Designing a minibinder against a bacterial four helix bundle protein

Target, a bacterial four helix bundle protein: MNHKELEVWKRSVDLVMKIYDICSELPKDEKYGLISQMKRATVSIPSNIAEGCARESTKECIRFLDIANGSLSELETQLVIIERLKYSETEALINSEITIIRKMIYKLKEALKRKIR

Starting minibinder: KPYISTPEIVRVLDVYVPGAEELRPEAEAIKDRIFRDPAERAELDRLAREKDYPSFLALLLRVAARNGHFQN

Here is the predicted structure of the unmutated complex.
């Protein structure tokens, strides 16, 4: 894992801990709903970054980064829902860490795409 | 390499954050399947005792990616 991959991976691990903190604020009725869904989505991001970085194939690495992007978008939608339901204030997290991680994944993918062109 | 699912990682983490002890037998089985090196397993358990959950998760994911295939 190079420096750029490690940086986005570390940020995505830290994001998991922030999402777990948010989940602690949600109504317990959401245990098998939003809480379960958000925990799965947030863990999927660093998991797929790590899996992609372990692959020898550039095309496989891009595929795992695409899965991480999908999970990031799912999580962002869930954070918007949480704020609209007034369960937690999530706009700052969306505008900071979610946006930063999305841009870093995009830059990684663009660099990888140049290797196969 | 065995497949390792995102829900399995979540269930391991749930034992410690927020402390769902009823899940421990399953979490221990998952950790046994993921961790093959006793030294790394001891380090994982140490990080949990110290409540260093960012480092715990980082180690868990790093070893899982090395020893298994993530199932999405």
């Amino acid at each position: 894992m190079n420096h750029k991959e490690l940086e986005v991976w570390k940020r995505s691990v830290d994001l998991v801990m922030k999402i777990y903190d948010i989940c602690s604020e949600l109504p317990k009725d959401e245990k098998y709903g939003l809480i379960s869904q958000m925990k799965r989505a947030t863990v999927s991001i660093p998991s797929n970054i790590a899996e992609g970085c372990a692959r020898e194939s550039t095309k496989e690495c891009i595929r795992f980064l695409d899965i991480a992007n999908g999970s990031l978008s799912e999580l962002e939608t869930q954070l918007v829902i949480i704020e609209r339901l007034k369960y937690s204030e999530t706009e700052a997290l969306i505008n900071s860490e979610i946006t930063i991680i999305r841009k870093m994944i995009y830059k990684l993918k663009e660099a990888l795409k140049r290797k196969i062109r | 390499k065995p497949y390792i699912s995102t829900p399995e990682i979540v269930r391991v983490l749930d034992v410690y954050v927020p402390g769902a002890e009823e899940l421990r037998p399953e979490a221990e089985a998952i950790k046994d399947r993921i961790f093959r090196d006793p030294a790394e397993r001891a380090e994982l358990d140490r990080l949990a005792r110290e409540k260093d959950y960012p480092s715990f998760l980082a180690l868990l994911l790093r070893v899982a990616a090395r020893n298994g295939h993530f199932q999405n």

All structures and outcomes here are computed predictions, and none has been measured.

1. H69→R edits the binder's second strand, where the histidine only grazes target E51 and R55. The mutant ranks better than the starting design and becomes the reference, the design on which further edits are made. The new arginine lies near target R55, a pairing of like charges that should be unfavorable, so the contacts do not explain the gain.

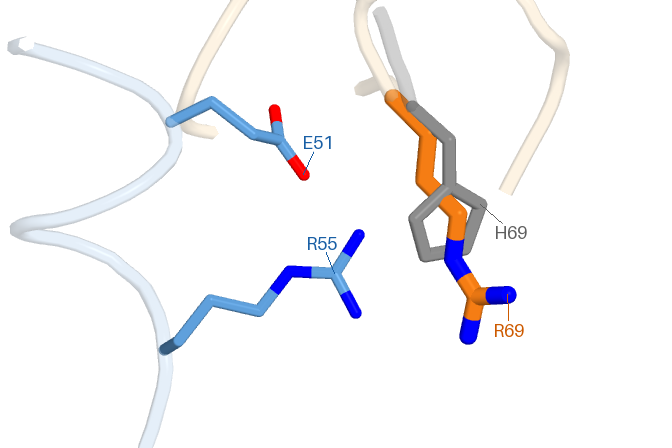
H69→R beside target E51 and R55, with the old side chain in gray, the new one in orange and target residues in blue. The close-ups each come from a single predicted structure, whose polar contacts are dashed; the text goes by what most predictions agree on, which may be fewer bonds.

2. V10→D + D14→F + F70→Q alters the first helix and second strand. In the reference, V10 rests on target K39 and V43, D14 forms a salt bridge with that lysine, and F70 lies against target S47 and E51. The mutant ranks far worse, with no reliable placement on the target. Charging a packed position, removing a salt bridge and losing an aromatic ring could each contribute.

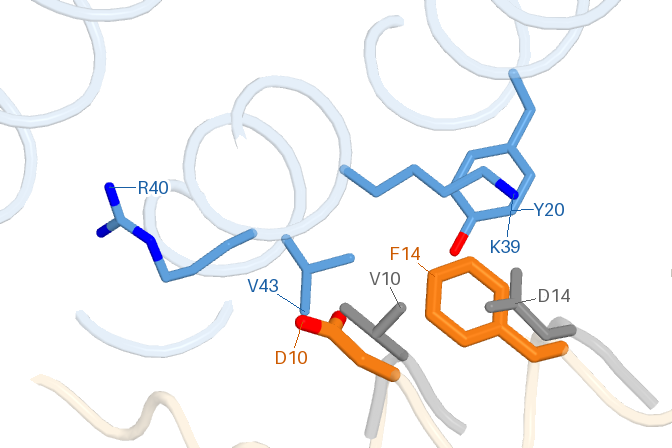
V10→D and D14→F, overlaid on the reference pose, with target Y20, K39, R40 and V43.

3. In T6→N + A65→L + N72→H, the outgoing threonine sits against target R40, V43 and S44, the alanine meets target A50, and the terminal asparagine hydrogen-bonds to target S44 and N48. This combination comes out far behind in the prediction. Binder N6 keeps target V43 and bonds to S47, L65 extends to target A54, and H72 bonds only to target N48. Lost contact with target R40 and S44 may outweigh the additions, which include a salt bridge from binder E22 to target K31.

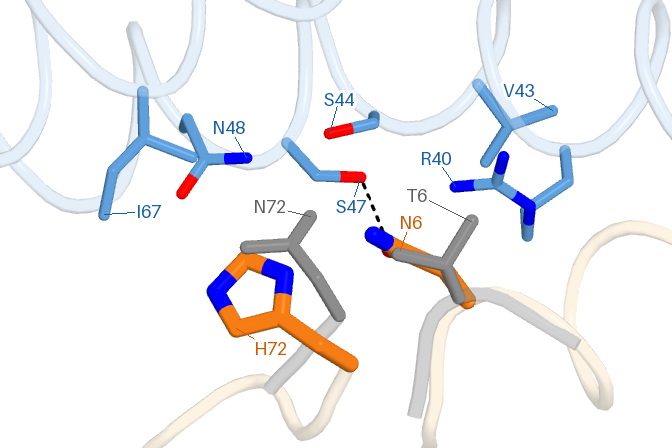
T6→N and N72→H with target R40, V43, S44, S47, N48 and I67.

4. T6→I + R24→E + R69→H + Q71→R changes the same threonine, the arginine near target R55, and positions in the second helix and second strand that lack lasting target contact. It ranks far worse. Yet binder I6 keeps the threonine's partners, H69 hydrogen-bonds to target E51, and E24 and R71 stay unengaged, so the contacts leave the drop unexplained.

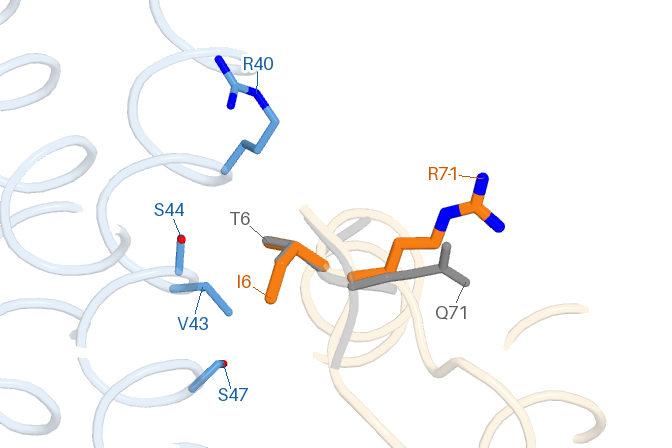
T6→I and Q71→R with target R40, V43, S44 and S47.

5. D14→N + V17→A + R69→V + N72→L replaces, in order, the binder's salt bridge to target K39, a valine against target Y20, the arginine near target R55, and the asparagine bonded to target S44 and N48. The prediction puts it far behind, and its pose is uncertain. Neutralizing the acid and shortening the valine may loosen the first helix's hold, though neither edit is isolated.

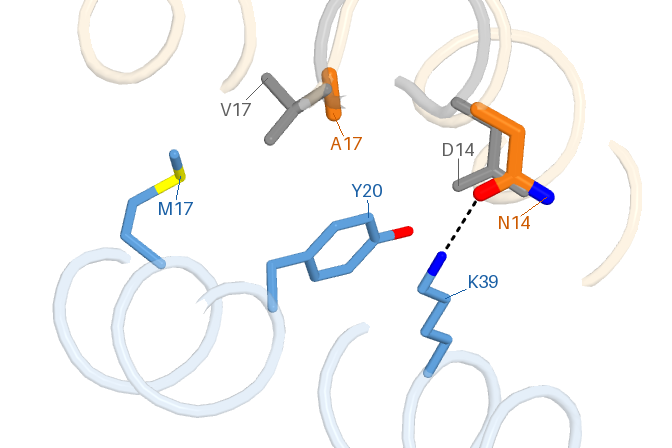
D14→N and V17→A with target M17, Y20 and K39.

6. L13→D + D14→G + V17→L + L61→M centers on the first helix, where L13 and V17 contact target Y20 and D14 pairs with target K39. Binder L61, in the fourth helix, meets target P46 and S47. The mutant ranks far worse and yields no dependable pose. Plausibly, aspartate suits the face of a tyrosine poorly, while glycine both forfeits the salt bridge and destabilizes the helix.

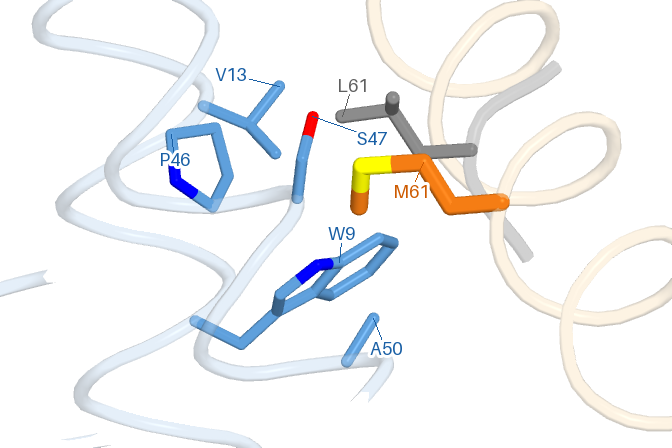
L61→M, overlaid on the reference pose, with target W9, V13, P46, S47 and A50.

7. Y53→D replaces a fourth-helix tyrosine that just brushes target M17. This edit ranks worse. The aspartate makes fuller contact with that methionine, but holding a charge against a nonpolar side chain probably costs more in lost hydration than the contact returns.

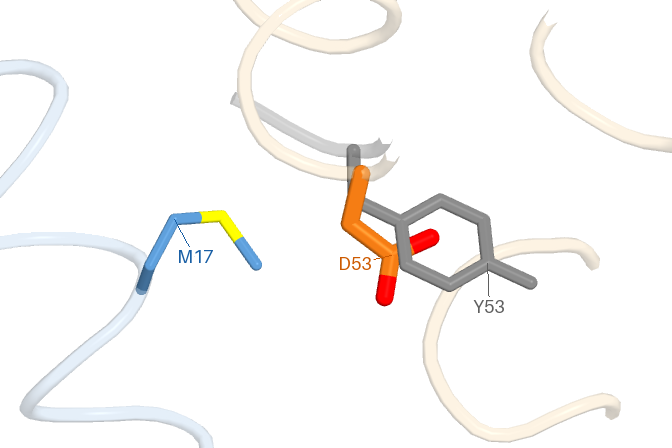
Y53→D beside target M17.

8. T6→I + P18→Q + P54→A + R62→M revisits the threonine on target R40, V43 and S44. Of the other binder residues, P18 skims target K39, P54 rests on target M17, and R62 grazes target W9. The mutant comes out ahead in the prediction and becomes the reference. Binder I6 keeps the same partners, while Q18 lies against target Y20 and hydrogen-bonds to K39, and binder V10 gains a backbone hydrogen bond to target Y20. Binder A54 touches the target only lightly, and M62 has no lasting contact. The added first-helix contacts are a plausible cause, although the edits cannot be separated.

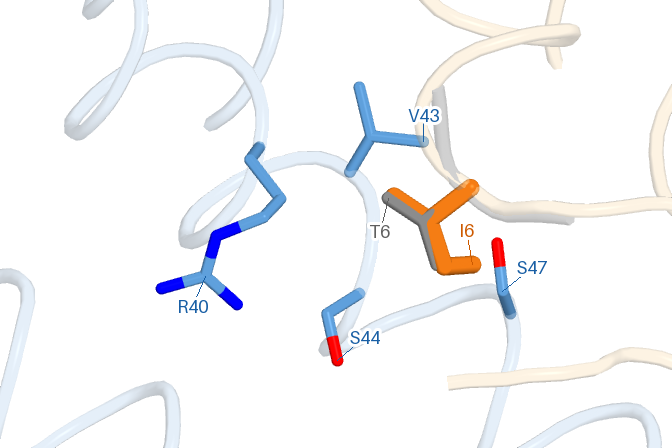
T6→I with target R40, V43, S44 and S47.

9. V17→G removes a first-helix side chain that leans on target Y20. The result ranks far worse. Glycine makes no lasting contact, and the backbone bond from binder V10 to that tyrosine disappears, although binder M62 now reaches target W9. This single edit shows that the position matters, probably through nonpolar packing, helix stability or both.

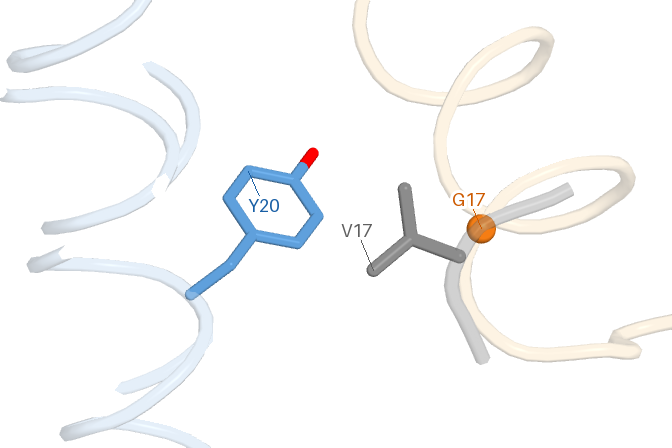
V17→G beside target Y20.

10. Q18→Y exchanges the glutamine that contacts target Y20 and hydrogen-bonds to K39. It comes out behind in the prediction. The new ring lies against both residues, and the tyrosine bonds to the target backbone at Y20 and S24. However, the bond to target K39 goes, as do those from binder V10 and D14 to target Y20, suggesting that the bulkier residue disturbs a better arrangement.

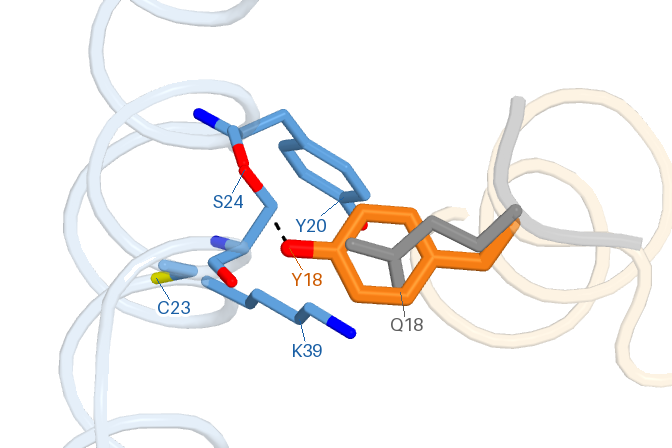
Q18→Y with target Y20, C23, S24 and K39.

11. I6→Y + A58→L + F70→K enlarges the isoleucine on target R40, V43 and S44 and the alanine on target W9, and replaces the phenylalanine on target S47 and E51. The mutant ranks worse. Binder Y6 adds hydrogen bonds to target S44 and N48, and L58 spreads onto target K10 and V13, but K70 disengages, losing the backbone bond to target E51. Releasing the strand may be the cost, though crowding by the larger residues is also possible.

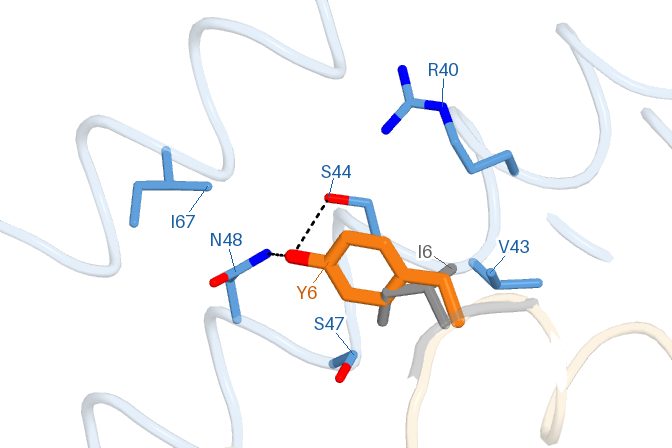
I6→Y with target R40, V43, S44, S47, N48 and I67.

12. L13→W + Y53→I + F70→S + N72→L changes the leucine on target Y20, the phenylalanine on target S47 and E51, and residues in slight contact with target M17 and S44. It falls far behind in the prediction, with no trustworthy pose. Tryptophan may be too large beside the target's tyrosine, and serine cannot supply a ring's packing surface, but neither explanation is tested alone.

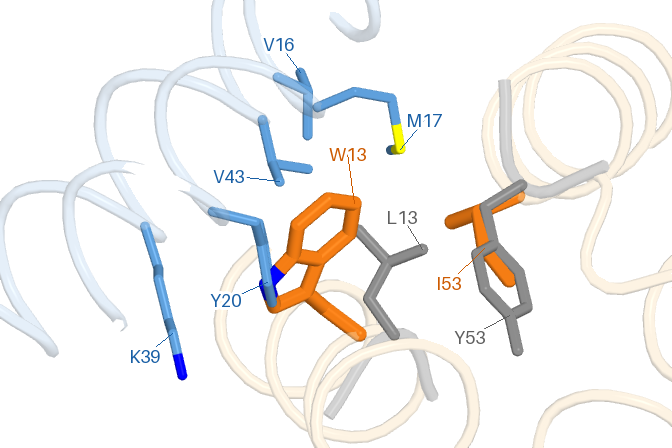
L13→W and Y53→I, overlaid on the reference pose, with target V16, M17, Y20, K39 and V43.

13. P7→D + A20→D + R69→H edits a first-helix proline and a loop alanine, neither in steady contact, along with the arginine near target R55. This mutant ranks better and is carried forward as the reference. Binder D7 forms a salt bridge with target R40, H69 hydrogen-bonds to target E51, and D20 remains free. Binder N72 also bonds to target S44, while Q18 slips off target Y20. A better charge match with the target's basic residues is a likely reason. Histidine cannot take the credit by itself, since arginine ranks better in the isolated comparison of mutant 1.

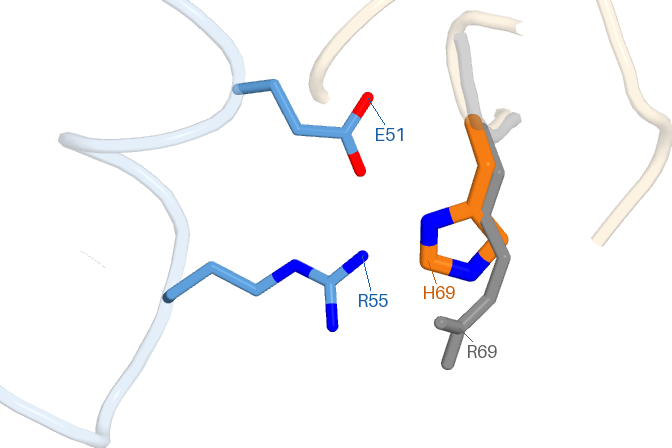
R69→H with target E51 and R55.

14. A58→G + H69→Q + N72→R replaces the alanine against target W9, the histidine bonded to target E51, and the asparagine bonded to target S44 and N48. The prediction places it behind the reference. Binder G58 and Q69 retain only glancing contacts, and R72 moves onto target I67. The lost hydrogen bonds and thinner packing at target W9 could both contribute.

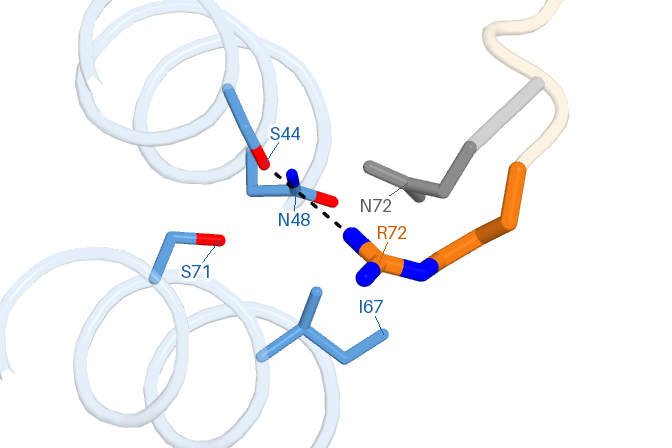
N72→R with target S44, N48, I67 and S71.

15. N72→Y changes only the terminal asparagine, which hydrogen-bonds to target S44 and N48. It ranks worse. The tyrosine settles against target N48 and F64 without those bonds, which suggests that this polar spot favors a small amide over extra surface.

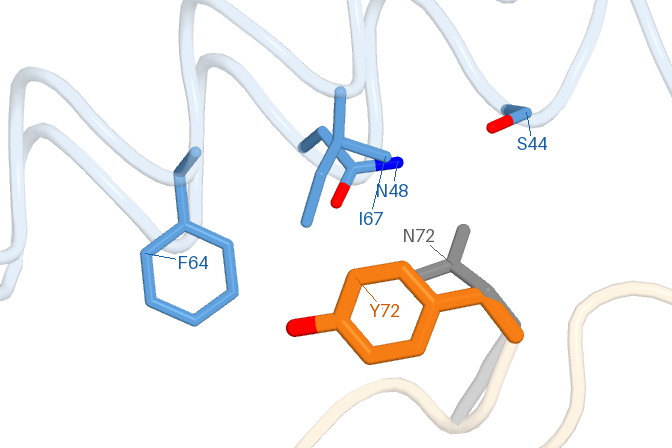
N72→Y with target S44, N48, F64 and I67.

16. D7→Y + V10→W + D14→I + Y53→F swaps the aspartates paired with target R40 and K39, the valine on target K39 and V43, and the tyrosine grazing target M17. The mutant ranks far worse and cannot be placed with confidence. Losing the salt bridges while inserting a large ring between them is a plausible cause.

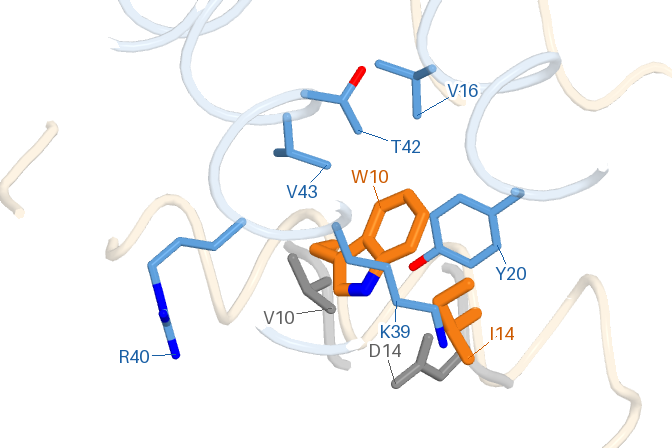
V10→W and D14→I, overlaid on the reference pose, with target V16, Y20, K39, R40, T42 and V43.

The best design overall is mutant 13: KPYISIDEIVRVLDVYVQGDEELRPEAEAIKDRIFRDPAERAELDRLAREKDYASFLALLLMVAARNGHFQN

It differs from the start by T6→I + P7→D + P18→Q + A20→D + P54→A + R62→M, with position 69 back at histidine. It ranks far better than the starting design, and its predicted interface is confident.

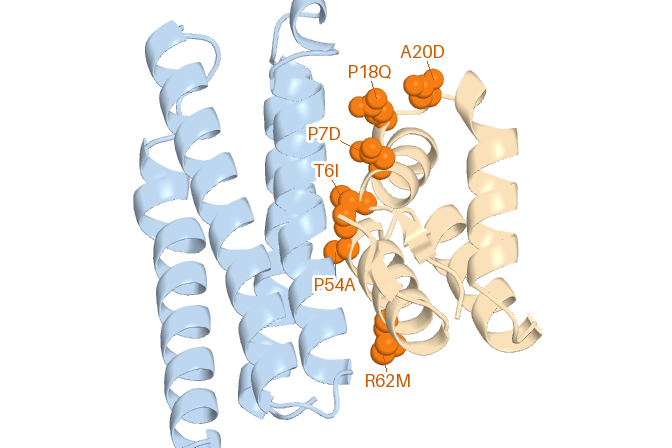
The final complex, with the target in pale blue, the binder in pale orange and side chains that differ from the start as orange spheres.

The predictions favor a first helix that lays medium-sized nonpolar side chains on the target: I6, I9 and V10 around target V43, and L13 and V17 on target Y20. Beside them belong acids, D7 for target R40 and D14 for target K39, with binder Q18 also bonding to that lysine. Every mutant lacking binder D14 ranks far worse, though each carries other edits too.

The favored fourth helix offers a nonpolar face, with L57 on target V13, V16 and M17, A58 and M62 on target W9, L61 on target P46, and A65 on target A50. Near the binder's end, the predictions favor aromatic F70 by target S47 and E51, and the small amide of N72 at target S44 and N48. Binder position 69 accommodates histidine or arginine.

The clearest things to avoid in the binder are glycine at 17, aspartate at 53, and tyrosine at 18 or 72. Combined edits also caution against acids or tryptophan at 10 and 13, and against polar replacements for F70. Extra contact from a larger side chain tends to rank worse when it displaces existing hydrogen bonds.